Mutational analysis of a minibinder against ribosomal protein S17

The target is 30S ribosomal protein S17 from a Candidatus Woesearchaeota archaeon.

Target sequence: MTKTTSTTNCADNNCPIHHGLKTHGRLFRGTVIEAKAGKTATVLWQRKAFLPKYDRYETRRTTMHTHNPECISAKKGDIVALTECKPISKTKHFVITEKIGSDYAYLAREELLIQAEAPKPKTEEETK

Starting binder sequence: SEEYEELYEAFNREFYELSKELLEKYPDELPDEVLERALERLERKYPDYGDGPAKMAIMIAHEEGKEAALEYLREVVENR

A model of the two together, with the target as the first chain:
């Protein structure tokens, strides 16, 4: 499957594919963790940060409010490419440009939590 | 509107001054905790506006290295 599927009628004026939304060229990858608000998706990007004072790594998380074009319609659990763009709104400075695949580890964890009704595990965000 | 534009301009000016300060103090190496602390201070002052360039700098530092993040900050400063 190619990076982008074609559409015949794109009405999204902020679509980077069909309406020329200017982007800054650097692409990052993240997992969509929420996509309830129509053309908005929250994307999680994780990284390991080295702490020289303690000679160890920590996992750090960055979430971004992104424009989710209708042509792409990324969903929770999708791995997407995103990049910085002009401010679409007060909090949306990123746009999804491509749906790359599925975050099966994330999806499996979500399914396990639903199926087992397990106690909530501590998240790495709470330890930071 | 006018309040948003004024706050956005104040944020941009302070972000550029912060970027220049960081470039002067850490020309070759920008530790993550220094960058995060500086951005946290700016975000606390302008809680609705510190998203794009600051997050880009952190993401670039991680993906491409701190020299690339410093270059991004330099570009941000010089293109004003």
């Amino acid at each position: 499957m190619t990076k982008t599927t074609s559409t015949t009628n794109c009405a999204d004026n902020n679509c980077p594919i069909h309406h020329g939304l200017k982007t800054h060229g650097r692409l990052f990858r993240g997992t969509v963790i929420e996509a309830k608000a129509g053309k908005t998706a929250t994307v999680l990007w994780q990284r390991k940060a080295f702490l020289p004072k303690y000679d160890r790594y920590e996992t750090r998380r960055t979430t971004m409010h992104t424009h989710n074009p209708e042509c792409i319609s990324a969903k929770k659990g999708d791995i997407v490419a995103l990049t910085e763009c002009k401010p679409i709104s007060k909090t949306k400075h990123f746009v999804i440009t491509e749906k790359i695949g599925s975050d099966y580890a994330y999806l499996a964890r979500e399914e396990l939590l639903i199926q087992a009704e397990a106690p909530k595990p501590k998240t790495e965000e709470e330890t930071k | 509107s006018e309040e948003y534009e004024e706050l956005y301009e104040a944020f941009n000016r302070e972000f550029y001054e912060l970027s220049k300060e960081l470039l002067e103090k850490y020309p070759d190496e920008l530790p993550d905790e220094v960058l995060e602390r500086a951005l946290e201070r700016l975000e606390r002052k302008y809680p609705d506006y510190g998203d794009g360039p600051a997050k880009m700098a952190i993401m670039i530092a991680h993906e491409e290295g701190k020299e690339a993040a410093l270059e991004y900050l330099r570009e941000v400063v010089e293109n004003r």

All structures and effects reported here come from prediction, and none has been measured.

1. Once E33Y+Y72F is made in the starting design, the predicted interaction with the target is strengthened. The starting design has no reliable binding mode, whereas the mutant rests Y33 against target A49, L51 and R60, with F72 grazing target H24 and R26. An aromatic ring plausibly suits that partly nonpolar patch better than glutamate, although neither mutation is tested alone. This mutant becomes the current lead.

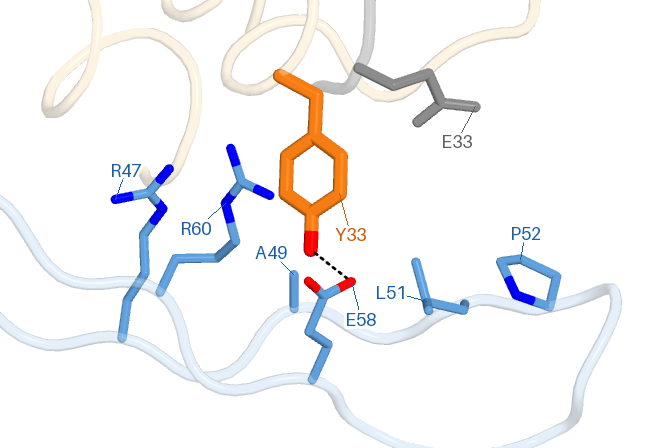
E33Y near target A49, L51, E58 and R60, with the old side chain gray, the new one orange and target residues blue. Only one of the repeated predictions is pictured each time, with dashes for its possible hydrogen bonds; the text counts only contacts that most of the models share.

2. Swapped into the current lead, K55H+I58F+M59F severely impairs predicted binding. In the lead, binder K55 lies against target T62 and F94 and hydrogen-bonds to the T63 backbone, M59 contacts target F28, W45, M64 and F94, and I58 is peripheral. The mutant cannot be placed with confidence, perhaps because rigid rings fit poorly where flexible chains lay.

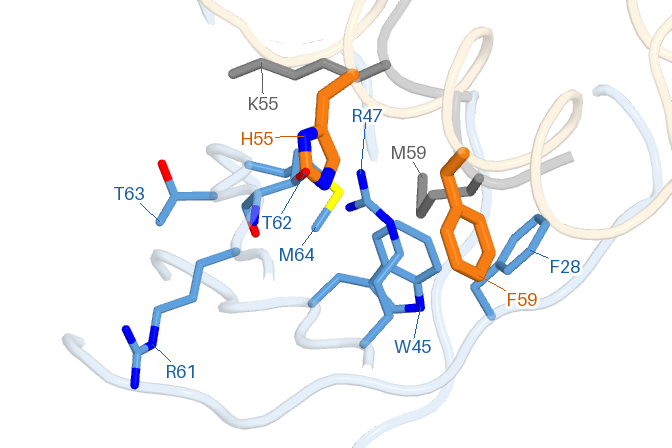
M59F and K55H, laid onto the earlier pose, near target F28, W45, T62, T63 and M64.

3. Should the binder carry D48M+V76A, its predicted affinity falls sharply. No dependable pose remains. Binder D48 only brushes target K90 and T91 in the lead, and V76 has no stable partner, so the contacts do not explain the loss.

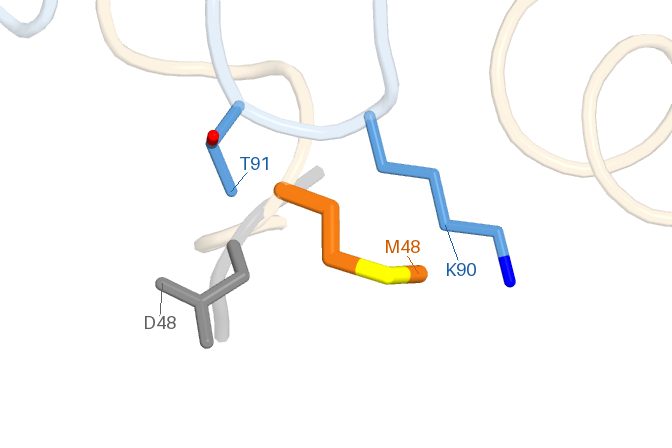
D48M near target K90 and T91.

4. The I60Y mutant is expected to lose much of the lead's affinity. Binder I60, in helix 3, sits against target R26 and F28, and with tyrosine there the complex has no well-defined arrangement. The site probably lacks room for a larger ring with a polar tip.

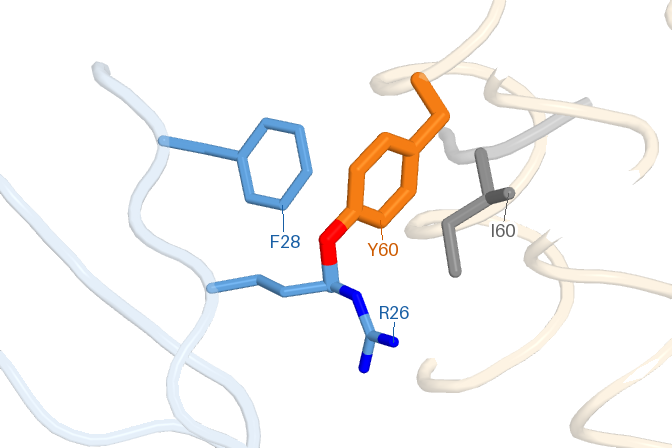
I60Y near target R26 and F28.

5. Once L30E is made, the modelled interaction is greatly strengthened. Binder L30, in a loop, skims target A49 and F50, while E30 makes no lasting contact. The benefit therefore seems indirect, with a charged residue perhaps suiting this margin better than leucine. Binder Y33 gains packing and a backbone hydrogen bond with target F50, and Y4 reaches target S89, although binder M56 and M59 give up some contacts. L30E is carried forward.

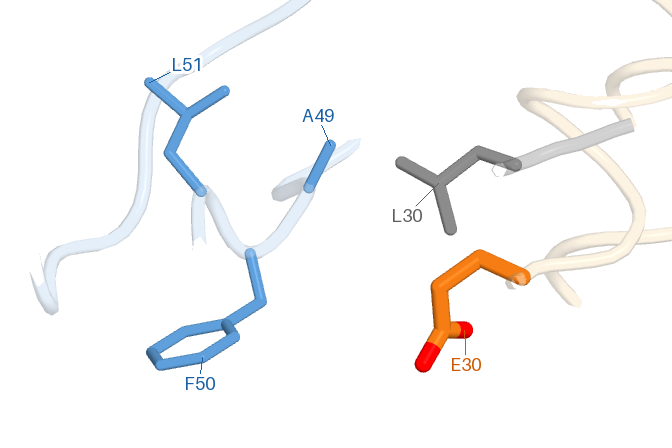
L30E near target A49, F50 and L51.

6. Introduced into the current lead, Y8M+D32E markedly impairs computed binding. Binder M8 still lies against target P87 and H93 but cannot reproduce the tyrosine's hydrogen bond to target E84. Binder E32 keeps the salt bridge to target R47 without the aspartate's packing. Either loss could matter, as could the separation of binder Y33 from target F50.

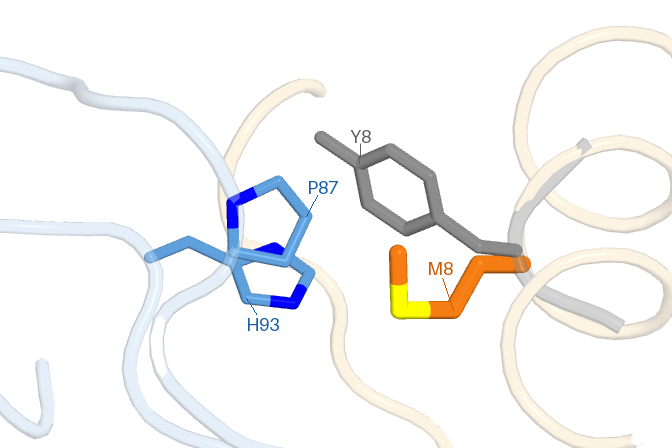
Y8M near target P87 and H93, with the old binder laid onto the new pose.

7. Should the binder carry Y4F+I58F, its affinity is predicted to drop steeply. Lacking the hydroxyl, binder F4 keeps target K90 but exchanges S89 for P87, while the bulkier F58 only grazes target W45 and T62. The pose shifts, and the packing of binder D32 on target R47 and of Y33 on target F50 is lost.

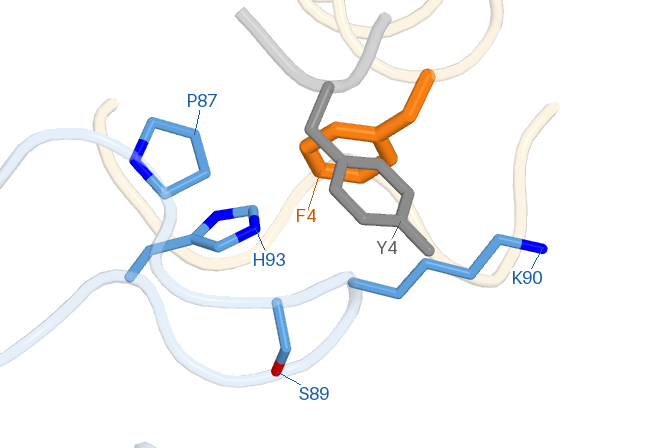
Y4F near target P87, S89, K90 and H93.

8. The M56L+I58A+H62L mutant is predicted to bind far more weakly than the current lead. Binder M56 occupies a hydrophobic patch formed by target F28, W45, M64 and F94, and the shorter leucine misses W45. Binder L62 cannot make the histidine's hydrogen bond to the target K48 backbone, and A58 remains marginal. Binder D32 also moves its salt bridge from target R47 to R60, so several causes are possible.

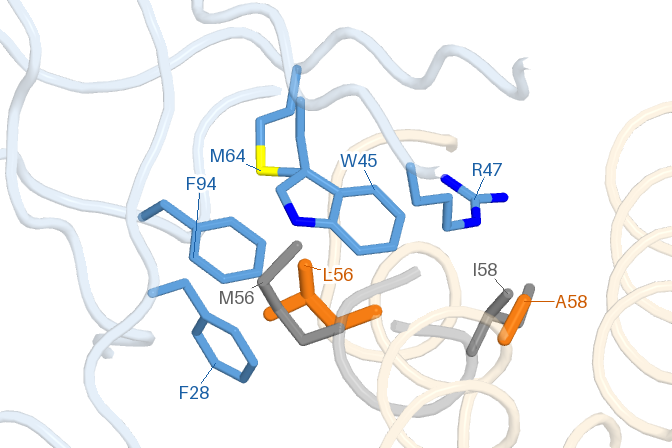
M56L and I58A near target F28, W45, R47, M64 and F94.

9. Once D48S+I58D is made, the predicted interaction is badly undermined. Binder S48 stays peripheral, and D58 forms a new salt bridge with target R47. That pairing apparently fails to compensate for changes elsewhere, as binder D32, Y8 and Y33 lose their packing on target R47, H93 and A49, respectively.

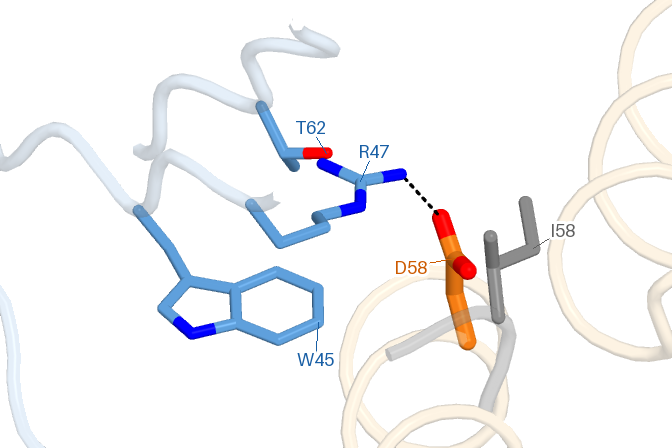
I58D near target W45, R47 and T62.

10. Placed in the current lead, Y4D+M56L+N79E greatly weakens modelled binding. Binder D4 retains target K90 but not S89, L56 loses target W45 and M64, and E79 lacks the asparagine's slight contact with target H24. The pose moves, drawing binder Y33 away from target A49 and F50. Leucine again covers less of the hydrophobic patch than methionine, though its share of the effect is unresolved.

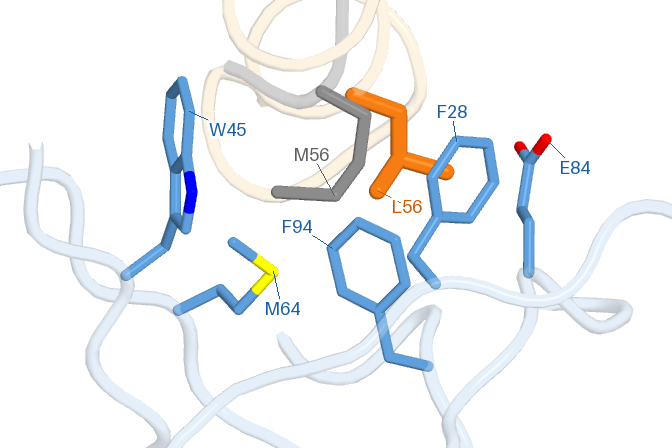
M56L near target F28, W45, M64 and F94.

11. Should the binder carry D48S+G52S+I58A, its computed affinity falls substantially. All three positions touch the target only lightly before and after, so their contacts explain little. Serine may restrict a loop conformation that glycine permits at position 52, or alanine may support helix 3 less well than isoleucine.

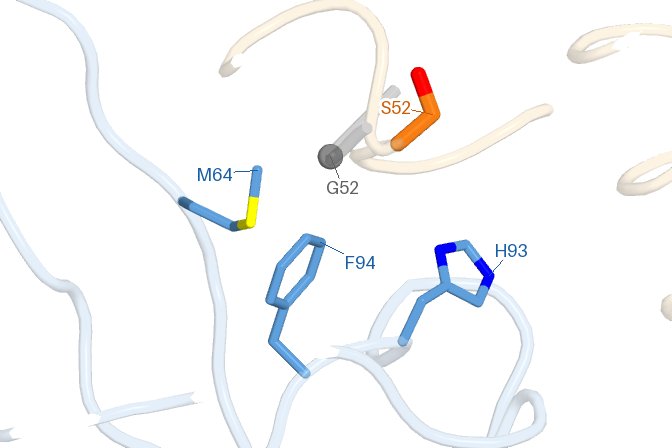
G52S near target M64, H93 and F94.

12. The L7A+D48G+F72Y mutant is expected to gain affinity. Binder position 7 remains off the interface, G48 brushes target K90 and T91 as aspartate did, and the restored Y72 lies against target R26 and F28 as phenylalanine did. Binder D51 gains packing on target M64 and hydrogen bonds to H65, while Y33 releases target F50. Glycine may help the loop settle, but the same D51 contacts appear in mutant 11 and cannot alone explain the gain. All three mutations enter the current lead.

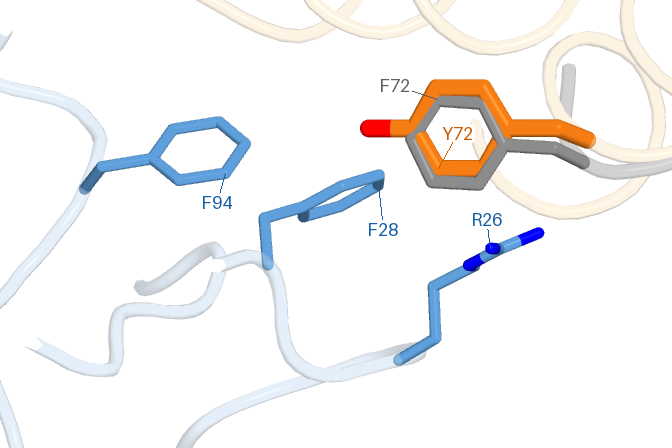
F72Y near target R26, F28 and F94.

13. Once E5Q+P53R+Y72W is made, the computed interaction is strongly undermined. Binder Q5 loosens from target P87, R53 trades the proline's packing on target F94 for a salt bridge with E84, and W72 leaves target F28 and barely reaches R26. In the shifted pose, binder Y8 loses its hydrogen bond to target E84, possibly through competition from the arginine.

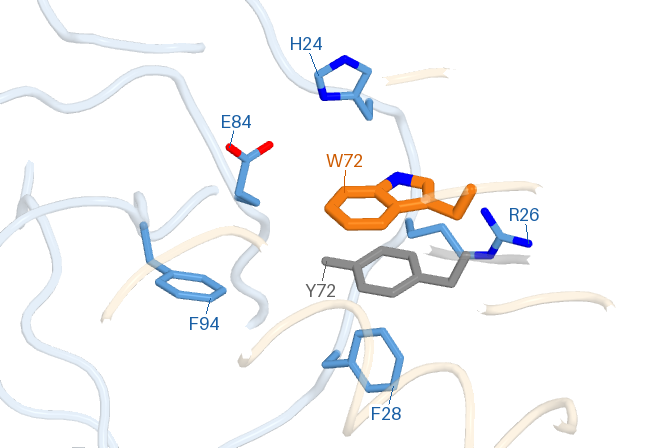
Y72W near target H24, R26, F28 and E84.

14. Swapped into the current lead, E36K+V76N severely impairs predicted binding. Binder E36 forms salt bridges with target R47 and R60, whereas K36 makes neither and merely skims target R61. Binder D32 also loses target R47. Because position 76 is marginal in both designs, charge reversal beside the arginines is the likelier cause.

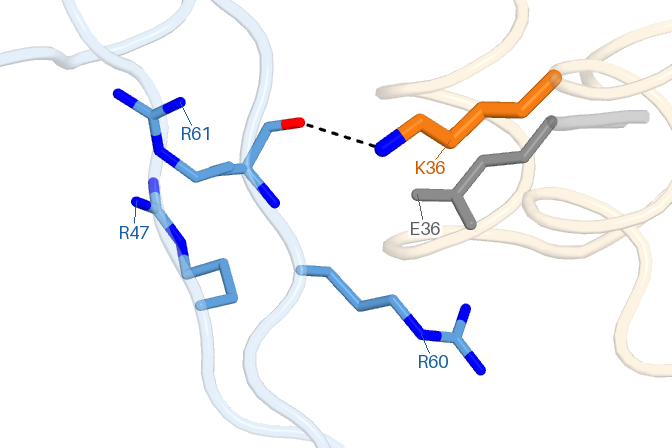
E36K near target R47, R60 and R61.

15. Should the binder carry Y4Q, its predicted affinity falls. Binder Y4, in helix 1, rests on the target loop at S89 and K90, while glutamine scarcely reaches K90. This single mutation suggests that the broad tyrosine side chain supplies useful packing.

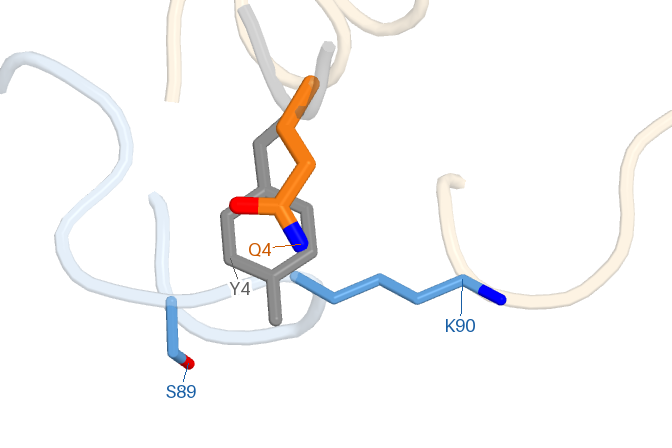
Y4Q near target S89 and K90.

16. The E30R mutant is expected to keep roughly the affinity of the current lead. Binder E30 only skirts target F50 and P52. Arginine adds packing on target A49 but approaches the like-charged R47, and binder Y33 loses target A49 and L51. These effects may offset one another, and the lead retains glutamate.

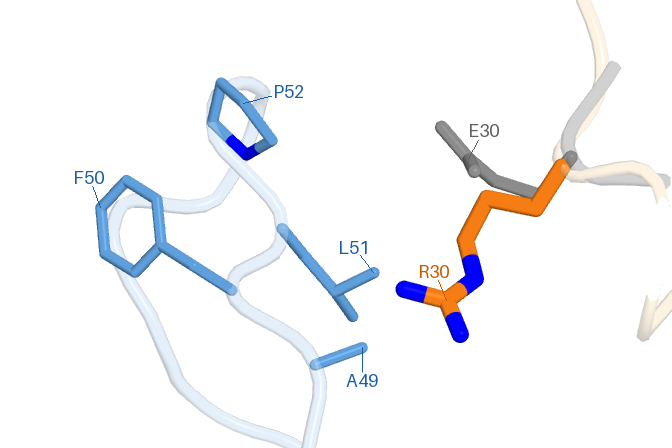
E30R near target A49, F50 and P52.

The best design is mutant 12, which differs from the start by L7A+L30E+E33Y+D48G. It has a confidently modelled interface and far stronger predicted binding than the starting design.

Final binder sequence: SEEYEEAYEAFNREFYELSKELLEKYPDEEPDYVLERALERLERKYPGYGDGPAKMAIMIAHEEGKEAALEYLREVVENR

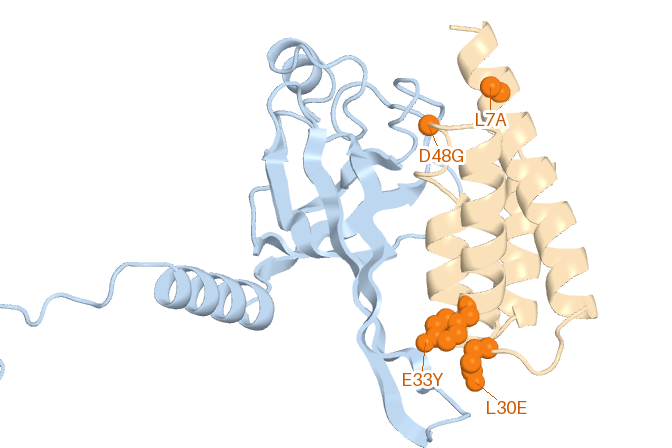
The final complex, with the target pale blue, the binder pale orange and side chains that differ from the start as orange spheres.

The predictions favor a hydrophobic center, with flexible methionines at binder positions 56 and 59 covering the target surface around W45, P53 against target F94, and I60 and Y72 against target R26 and F28. They also favor acidic side chains opposite the target's arginines: D32 and E36 for R47 and R60, and E64 for R26. At the edges, binder Y33 covers target A49 and L51 and hydrogen-bonds to E58, while Y4 and Y8 hold the target loop from P87 to H93. Binder D51, K55 and H62 add hydrogen bonds to the target backbone, and position 30 does better with either charged residue tested than with leucine.

Single mutations argue against tyrosine at binder position 60 and glutamine at position 4. Less directly, since these occur only in combination, the predictions discourage lysine at position 36, leucine at position 56, replacement of I58, and new salt bridges formed at the expense of existing packing.